# Designing a helical minibinder against a DUF4326 domain-containing protein

The target is a DUF4326 domain-containing protein: MGREEATSASAERIRPGGNRNMCRVLNKHTDVIPPGAQYIGRGSKWGNRFVIGRDGDRQAVIAKHEQWLADQNDLLRSLDELRGRDLVCFCAPRPCHGDLLHRLANATREQRIAWRRGVKAGG

The starting design is a 75-residue minibinder: SEERKLLIKLIMAAMDIIEQIEAKLSEKEFQEFEKVMDMAKKNMKKFAKKFLKLVKKYAGGKVDTSKFEKLAKEA

Computed backbone of the complex, before any changes:
């Protein structure tokens, strides 16, 4: 496998002293929140509107959020606001919608287009 | 270090409880929980007491708090 394990979003969390290009998804309550981090949780425009329990389990609400996000032109045009920033929610180290936002915020334009196309074709 | 490990366990147990009831919480009620969660780093015992009060208020006995309560006794 030539690339980083796609399933291990945490590989770089233990590098003390500074990979400054490594933005992360942080847990608001258990992590130290650096200046410039962006809150992406419930109540913000970046929040996942789907709720565990009501809308399915954790994996289901993440998938529903992804499908919903692909249709949100204003949010997609705003993704650069998140580029290079640590993102704050309640989930880490557990999976959440922040993992997708992190990936897209730091993706190329071509990668974002491919993602959106794939979501709409599969959905 | 042991105190920090306990704090993290207590916070995670609290978040697991919130997750179970989140669908029933209004935005205002969710923000009440978040204000209490902000206390955890400052005063673990006060946090635990207030958190259990909120759970009783909004969930009654419909959610299992025993793991959280056990951890809170260690604080």

The site is mostly loops, and it is rich in positive charge. Target Lys28, His29, Thr30 and Asp31 form one stretch, Arg42, Arg54, Arg58 and Arg94 add basic side chains, and Val51, Ile52, Phe90 and Pro93 offer nonpolar surface. The binder meets it with two helices. On helix 1, Ile11 and Met12 rest against target Thr30, while Asp16, Glu19 and Glu22 pair with target arginines. On helix 2, Phe30 lies against target Arg42 and Phe90, and Glu34 and Asp38 share target Lys28.

All structures and effects on binding described here are computed, and none has been tested by experiment. Each variant mutates the binder and is compared with the reference, the best design so far.

## 1. E19D/F30W

E19D/F30W is about level with the starting design by the score, so neither mutation is kept. On helix 1, the shorter Asp19 still touches target Ile52 and pairs with Arg58, but loses the salt bridge to Arg94. On helix 2, Trp30 covers target Arg42 and Phe90 as phenylalanine did. Elsewhere, binder Arg4, Ile8 and Met12 gain contacts while Met15 loses some, so the changes may offset one another.

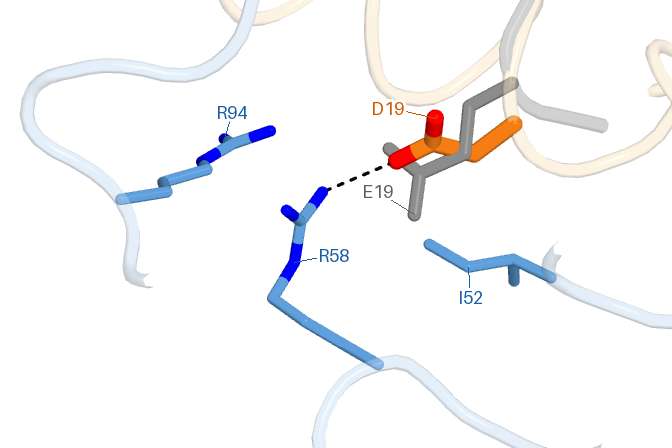
E19D beside target Ile52, Arg58 and Arg94, with the old side chain in gray, the new one in orange and target residues in blue. Each close-up shows one of several predicted models, with close polar atoms joined by dashes; the text counts only contacts that most of the models share.

## 2. M12A/E34F

By the score, M12A/E34F is inferior to the starting design. The variant cannot be placed reliably on the target, so only the old contacts can guide us. Met12 leaned on target Thr30, and Glu34 paired with target Lys28, hydrogen-bonded to His29 and touched Phe90. Alanine has much less reach than methionine, and phenylalanine can make neither polar bond; either loss could matter.

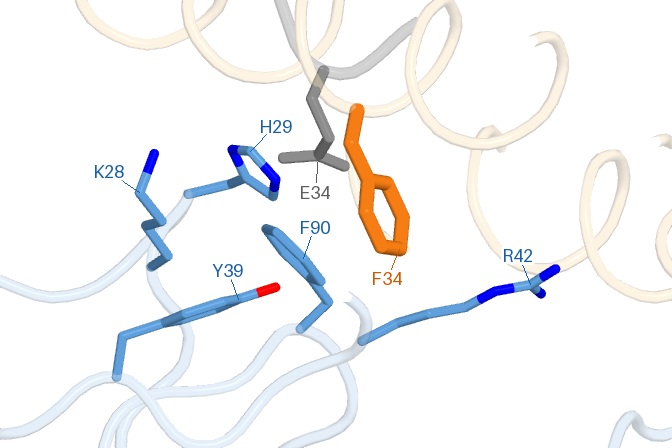
E34F with target Lys28, His29, Tyr39, Arg42 and Phe90.

## 3. I11V/E34D

I11V/E34D is superior by the score and becomes the reference. Val11, on helix 1, stays against target Thr30 but leaves His29. Asp34, on helix 2, gives up target Phe90 while keeping both polar bonds to Lys28 and His29, which suggests that these are the useful contacts.

Helix 1 also settles differently: its Arg4, Ile8 and Met12 pick up target Asp31, Thr30 and Pro93, respectively, and its Met15 leaves target Asn27 and His29. The same shifts appear in variant 1 without a benefit, so they do not explain the gain alone.

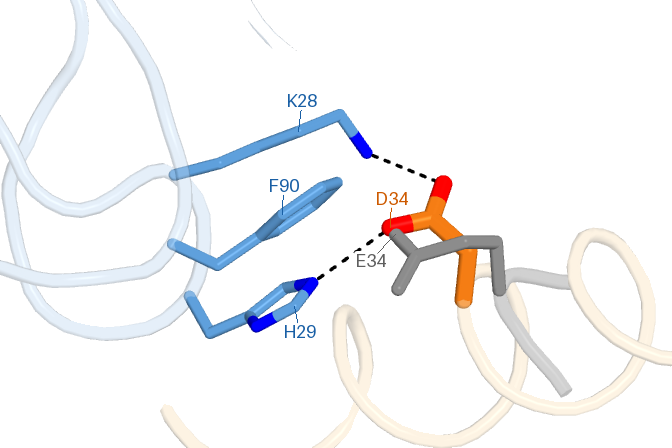
E34D next to target Lys28, His29 and Phe90.

## 4. E19D/D34M

The E19D/D34M variant scores as inferior to the new reference. Asp19 contacts target Ile52 and Arg58, just as Glu19 does in that design. Met34 trades the bonds to target Lys28 and His29 for nonpolar contact with Phe90, making the missing carboxylate the likelier cause.

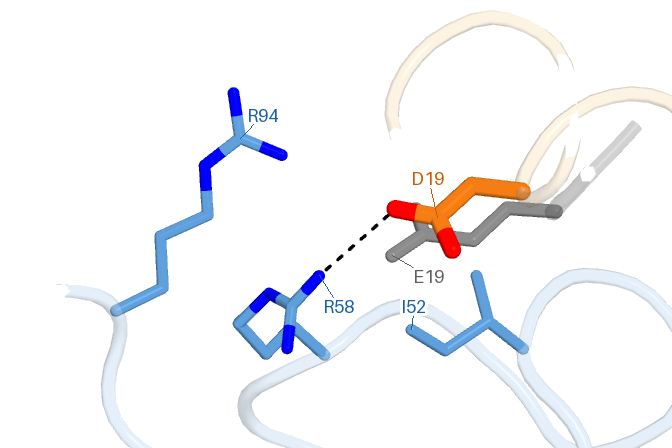
E19D among target Ile52, Arg58 and Arg94.

## 5. E22I/F30W

With E22I/F30W the design is superior by the score, and both mutations carry forward. Near the end of helix 1, Glu22 paired with target Arg42 and touched Val51; Ile22 only grazes these and Ile52. Trp30 keeps target Arg42 and Phe90 as partners. Its broader ring may stack better against the arginine, but the contacts show no clear gain, and neither mutation can take the credit alone.

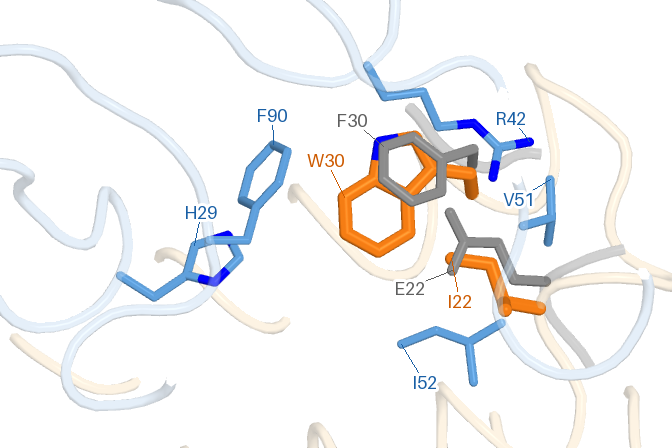
F30W and E22I with target His29, Arg42, Val51, Ile52 and Phe90.

## 6. L7H/D16T

L7H/D16T is far inferior by the score. Early in helix 1, Leu7 rested on target Thr30, whereas His7 hydrogen-bonds to the backbone of target His29. Thr16 reduces the salt bridge with target Arg94 to a hydrogen bond, although binder Glu19 now pairs with that arginine. The new polar bonds apparently fail to repay the lost packing, the lost charge or both.

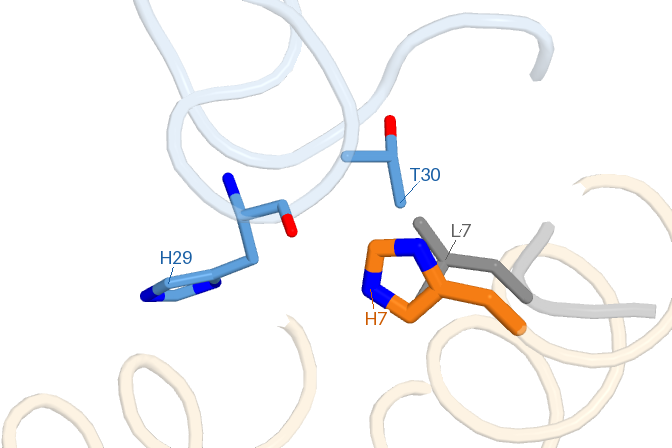
L7H beside target His29 and Thr30.

## 7. R4L/M15E

The score puts R4L/M15E in an inferior place to the reference. Arg4, at the start of helix 1, bonded to the backbone of target Thr30 and paired with Asp31; Leu4 hardly reaches Thr30. Met15 was only loosely engaged, and Glu15 gains a hydrogen bond to target Asn27 and a salt bridge to Arg94. Losing the arginine may outweigh these, or the glutamate may pay too much for shedding water.

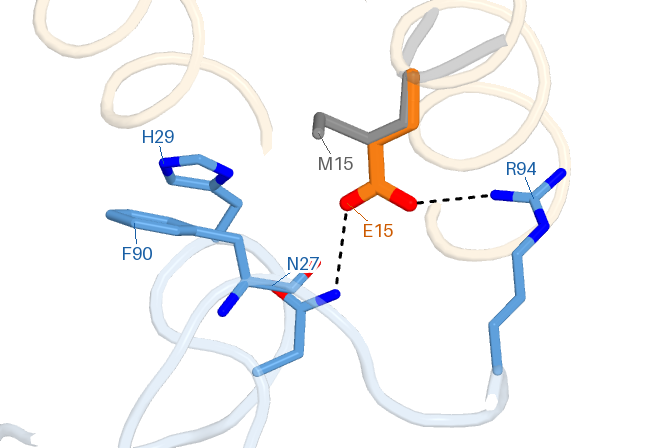
M15E with target Asn27, His29, Phe90 and Arg94.

## 8. I22E/K41P

I22E/K41P comes out far inferior by the score. Glu22 recovers its contacts with target Arg42 and Val51. On helix 2, however, Lys41 bonded to the backbone of target Lys28 and Asp31 and lay across His29 and Thr30, while Pro41 merely brushes His29. Proline also lacks the amide hydrogen a helix needs, so it is the stronger suspect.

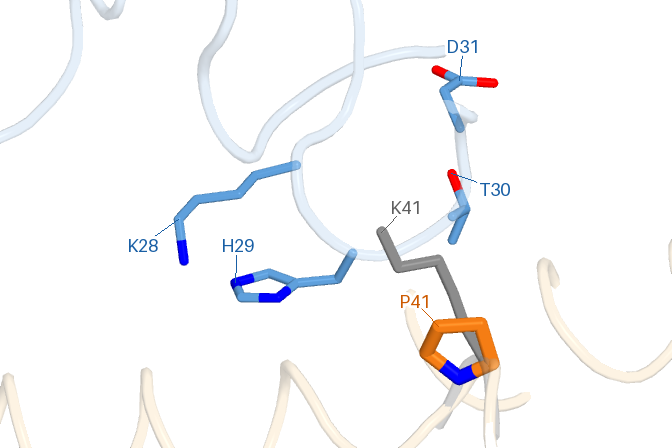
K41P facing target Lys28, His29, Thr30 and Asp31.

## 9. V11Q/D16Q

By the score, V11Q/D16Q is far inferior to the reference. No dependable model of the complex emerges. The mutations remove a small nonpolar partner for target Thr30 and an acidic partner for target Arg94, which plausibly loosens helix 1 at two points.

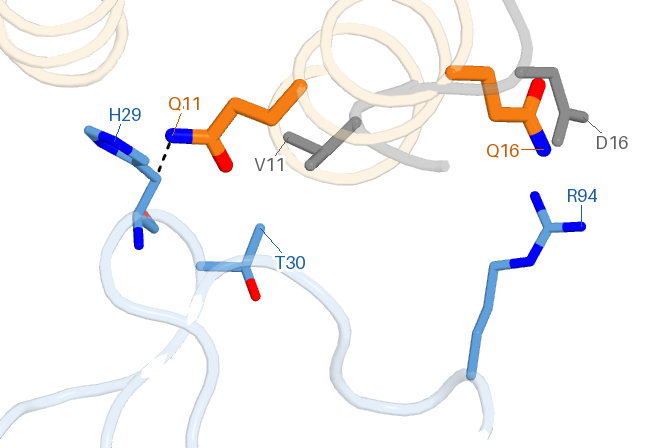
V11Q and D16Q with target His29, Thr30 and Arg94.

## 10. M15S/E19D

M15S/E19D proves superior by the score and takes over as the reference. In the middle of helix 1, Ser15 skims target Phe90 and Arg94 as lightly as methionine did, and Asp19 retains target Ile52 and Arg58. The only new contact is binder Ile22 settling against target Arg42. Shorter side chains may lose less freedom on binding, but the contacts explain little here.

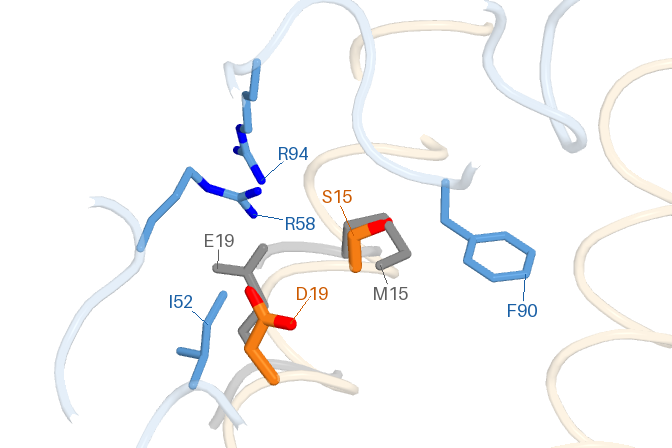
E19D and M15S near target Ile52, Arg58, Phe90 and Arg94.

## 11. V11S/E27Q

V11S/E27Q is inferior by the score. Val11 sat against target Thr30, whereas Ser11 makes only glancing contact with it and His29. At the start of helix 2, Gln27 holds target Arg42 by a hydrogen bond where Glu27 made a salt bridge. Both interactions are expected to weaken, and their shares cannot be separated.

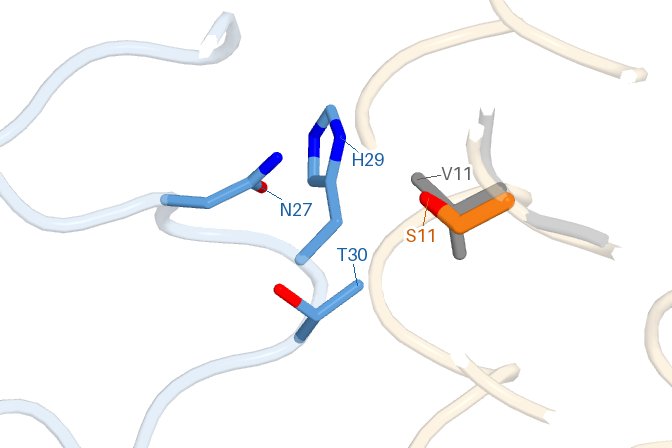
V11S beside target Asn27, His29 and Thr30.

## 12. W30F/D34E

Restoring two starting residues with W30F/D34E gives a far inferior score. Phe30 keeps target Arg42 but loses Phe90. The longer Glu34 touches that ring and still bonds to target His29, but no longer pairs with Lys28. The same two residues made both missing contacts in the starting design, so their fit seems to depend on the rest of the interface.

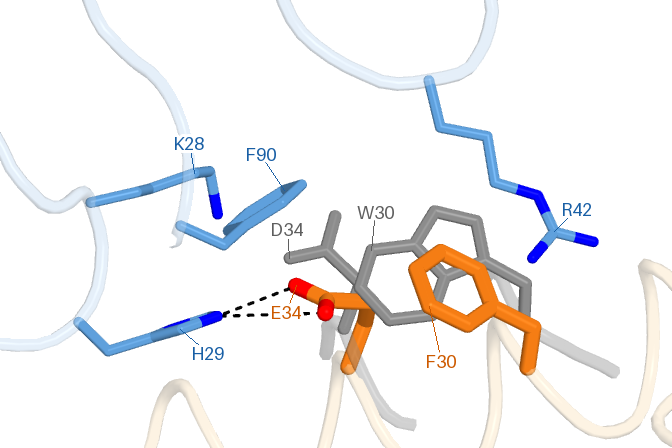
D34E and W30F with target Lys28, His29, Arg42 and Phe90.

## 13. D19W/K41N

The D19W/K41N variant is far inferior by the score. Its position on the target is uncertain, so its new contacts are unknown. Tryptophan puts neutral bulk where Asp19 paired with target Arg58, and asparagine is probably too short to reproduce the lysine's bonds to the backbone of target Lys28 and Asp31.

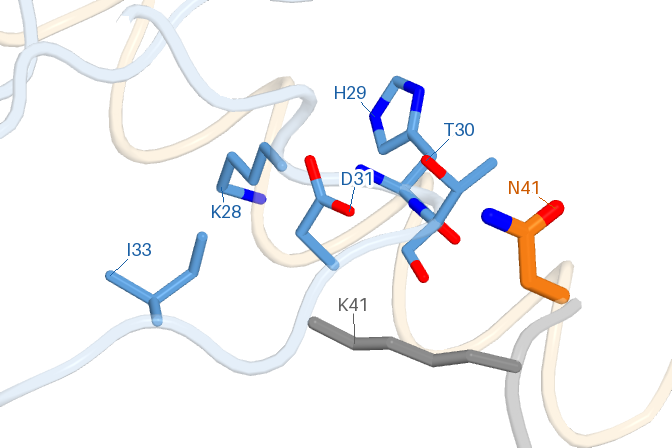
K41N, with the variant laid onto the earlier design's pose, near target Lys28, His29, Thr30, Asp31 and Ile33.

## 14. D19E/M37F

D19E/M37F scores as inferior to the reference. Glu19 keeps target Ile52 and Arg58, and Phe37 on helix 2 rests against target His29 as methionine did. Binder Lys41 gains contact with target His29 and Thr30, while binder Ile22 slips off target Arg42. These modest shifts do not clearly account for the result.

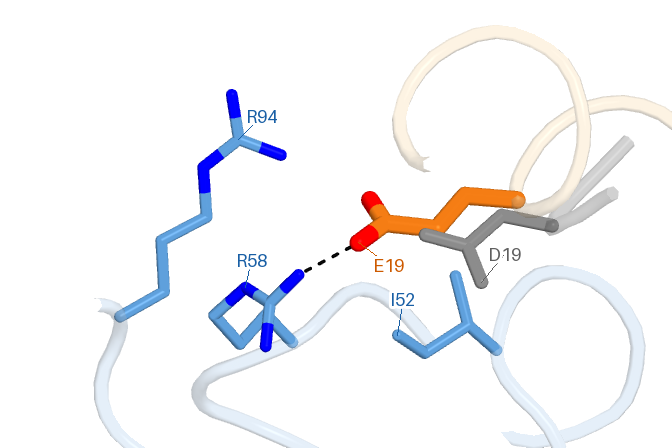
D19E next to target Ile52, Arg58 and Arg94.

## 15. I8A/D19V

For I8A/D19V the score is far inferior. The model finds no trustworthy binding arrangement. In the reference, Ile8 leans on target Pro93, and Asp19 meets target Ile52 and Arg58. Alanine offers less surface and valine cannot form a salt bridge. Together with variant 13, this hints that position 19 needs an acid, though each case includes a second mutation.

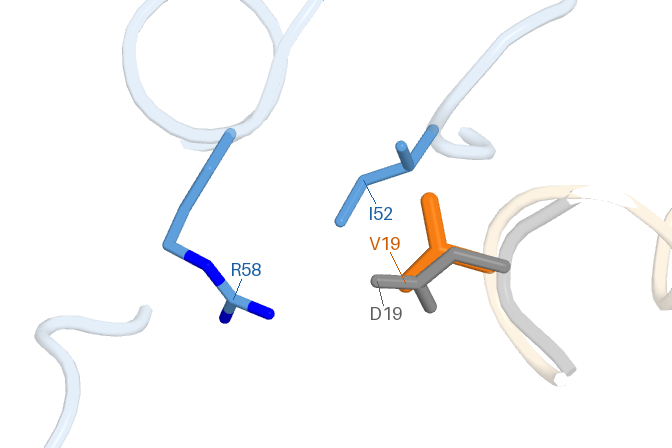
D19V, with the variant superimposed on the earlier design's pose, beside target Ile52 and Arg58.

## 16. D34F/A40S

D34F/A40S is far inferior by the score. Phe34 lies against target Lys28 and Phe90 but forfeits the aspartate's salt bridge and hydrogen bond. Farther along helix 2, Ser40 bonds to the backbone of target His29, a residue alanine scarcely touched, and helix 1 shifts several contacts. As in variants 2 and 4, a hydrophobic residue seems a poor substitute for the acid at 34.

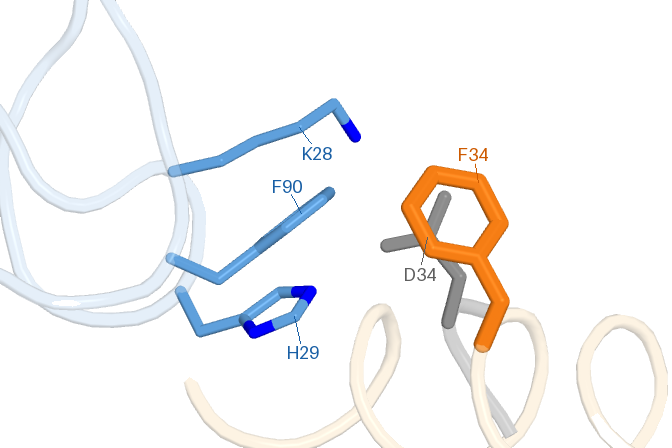
D34F among target Lys28, His29 and Phe90.

## 17. K24Q/W30Y

By the score, K24Q/W30Y is inferior. Position 24, at the end of helix 1, has no lasting contact with the target in either form. Tyr30 keeps target Arg42 but loses Phe90, and binder Ile22 leaves that arginine. This echoes variant 12 and suggests that tryptophan spans the two partners best in this background.

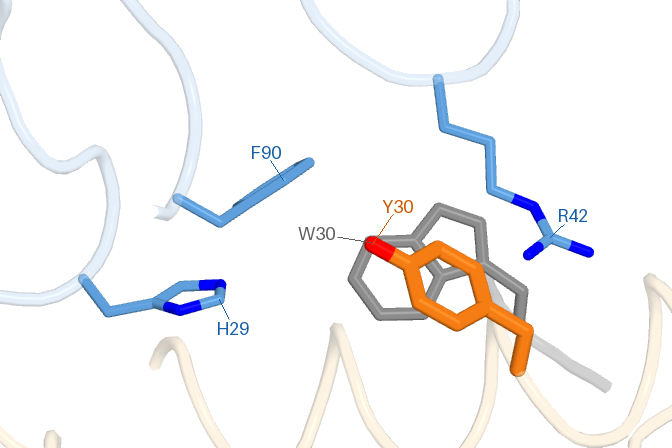
W30Y with target His29, Arg42 and Phe90.

## 18. D38T/K41G

D38T/K41G yields a far inferior score. On helix 2, Thr38 replaces a salt bridge to target Lys28 with a hydrogen bond. Gly41 loses the lysine's bonds to the target backbone and may also destabilize the helix. Binder Ile22 again leaves target Arg42. Either mutation could contribute, though a large drop accompanies every replacement of Lys41.

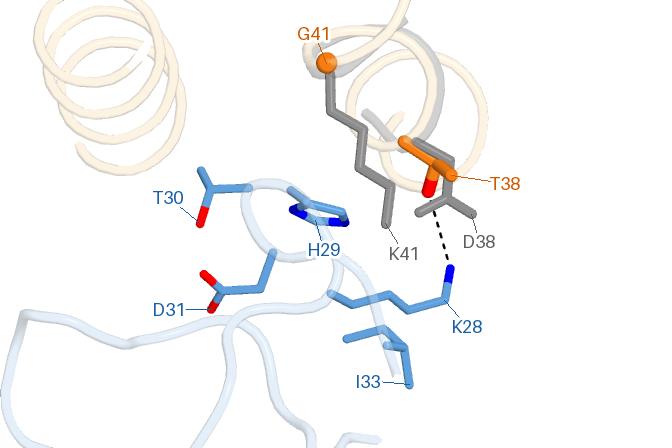
K41G and D38T facing target Lys28, His29, Thr30, Asp31 and Ile33.

## The final design and what the target wants

The best design is variant 10, which carries I11V/M15S/E19D/E22I/F30W/E34D. It is far superior to the start by the score, and its interface is predicted with confidence.

Its sequence is: SEERKLLIKLVMAASDIIDQIIAKLSEKEWQEFDKVMDMAKKNMKKFAKKFLKLVKKYAGGKVDTSKFEKLAKEA

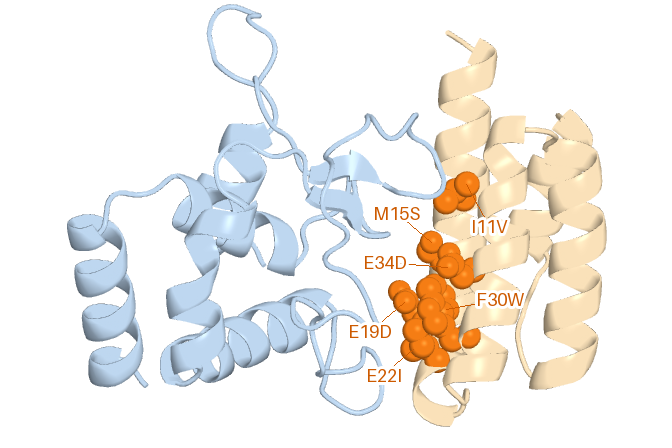
The whole final complex, with the target in pale blue, the binder in pale orange and side chains that differ from the start as orange spheres.

The predictions favor a binder that answers the target's basic residues with acids: binder Asp16 for target Arg94, Asp19 for Arg58, Glu27 for Arg42, and Asp34 and Asp38 for Lys28, with Asp34 also bonding to target His29. Aspartate looks preferable to glutamate at 34 and, less clearly, at 19. The target loop from Lys28 to Asp31 also calls for long, basic hydrogen-bond donors, supplied by binder Arg4 and Lys41.

For packing, the models favor tryptophan at binder position 30, across target Arg42 and Phe90. Aliphatic side chains suit positions 7 and 11 against target Thr30, 8 and 12 against Pro93, 22 against Arg42, and 37 against His29. Small residues suffice at 15 and at 23, where alanine meets target Arg54.

The predictions argue against neutralizing those five acids, placing hydrophobic residues at 19 or 34, making position 11 polar, shrinking the ring at 30 or replacing Lys41. Because the mutations come in pairs, each preference is an inference, firmest where it recurs, as at 34 and 41. An extra salt bridge is no guarantee of better predicted binding: the variants that introduce one at 15 or 22 are both inferior by the score.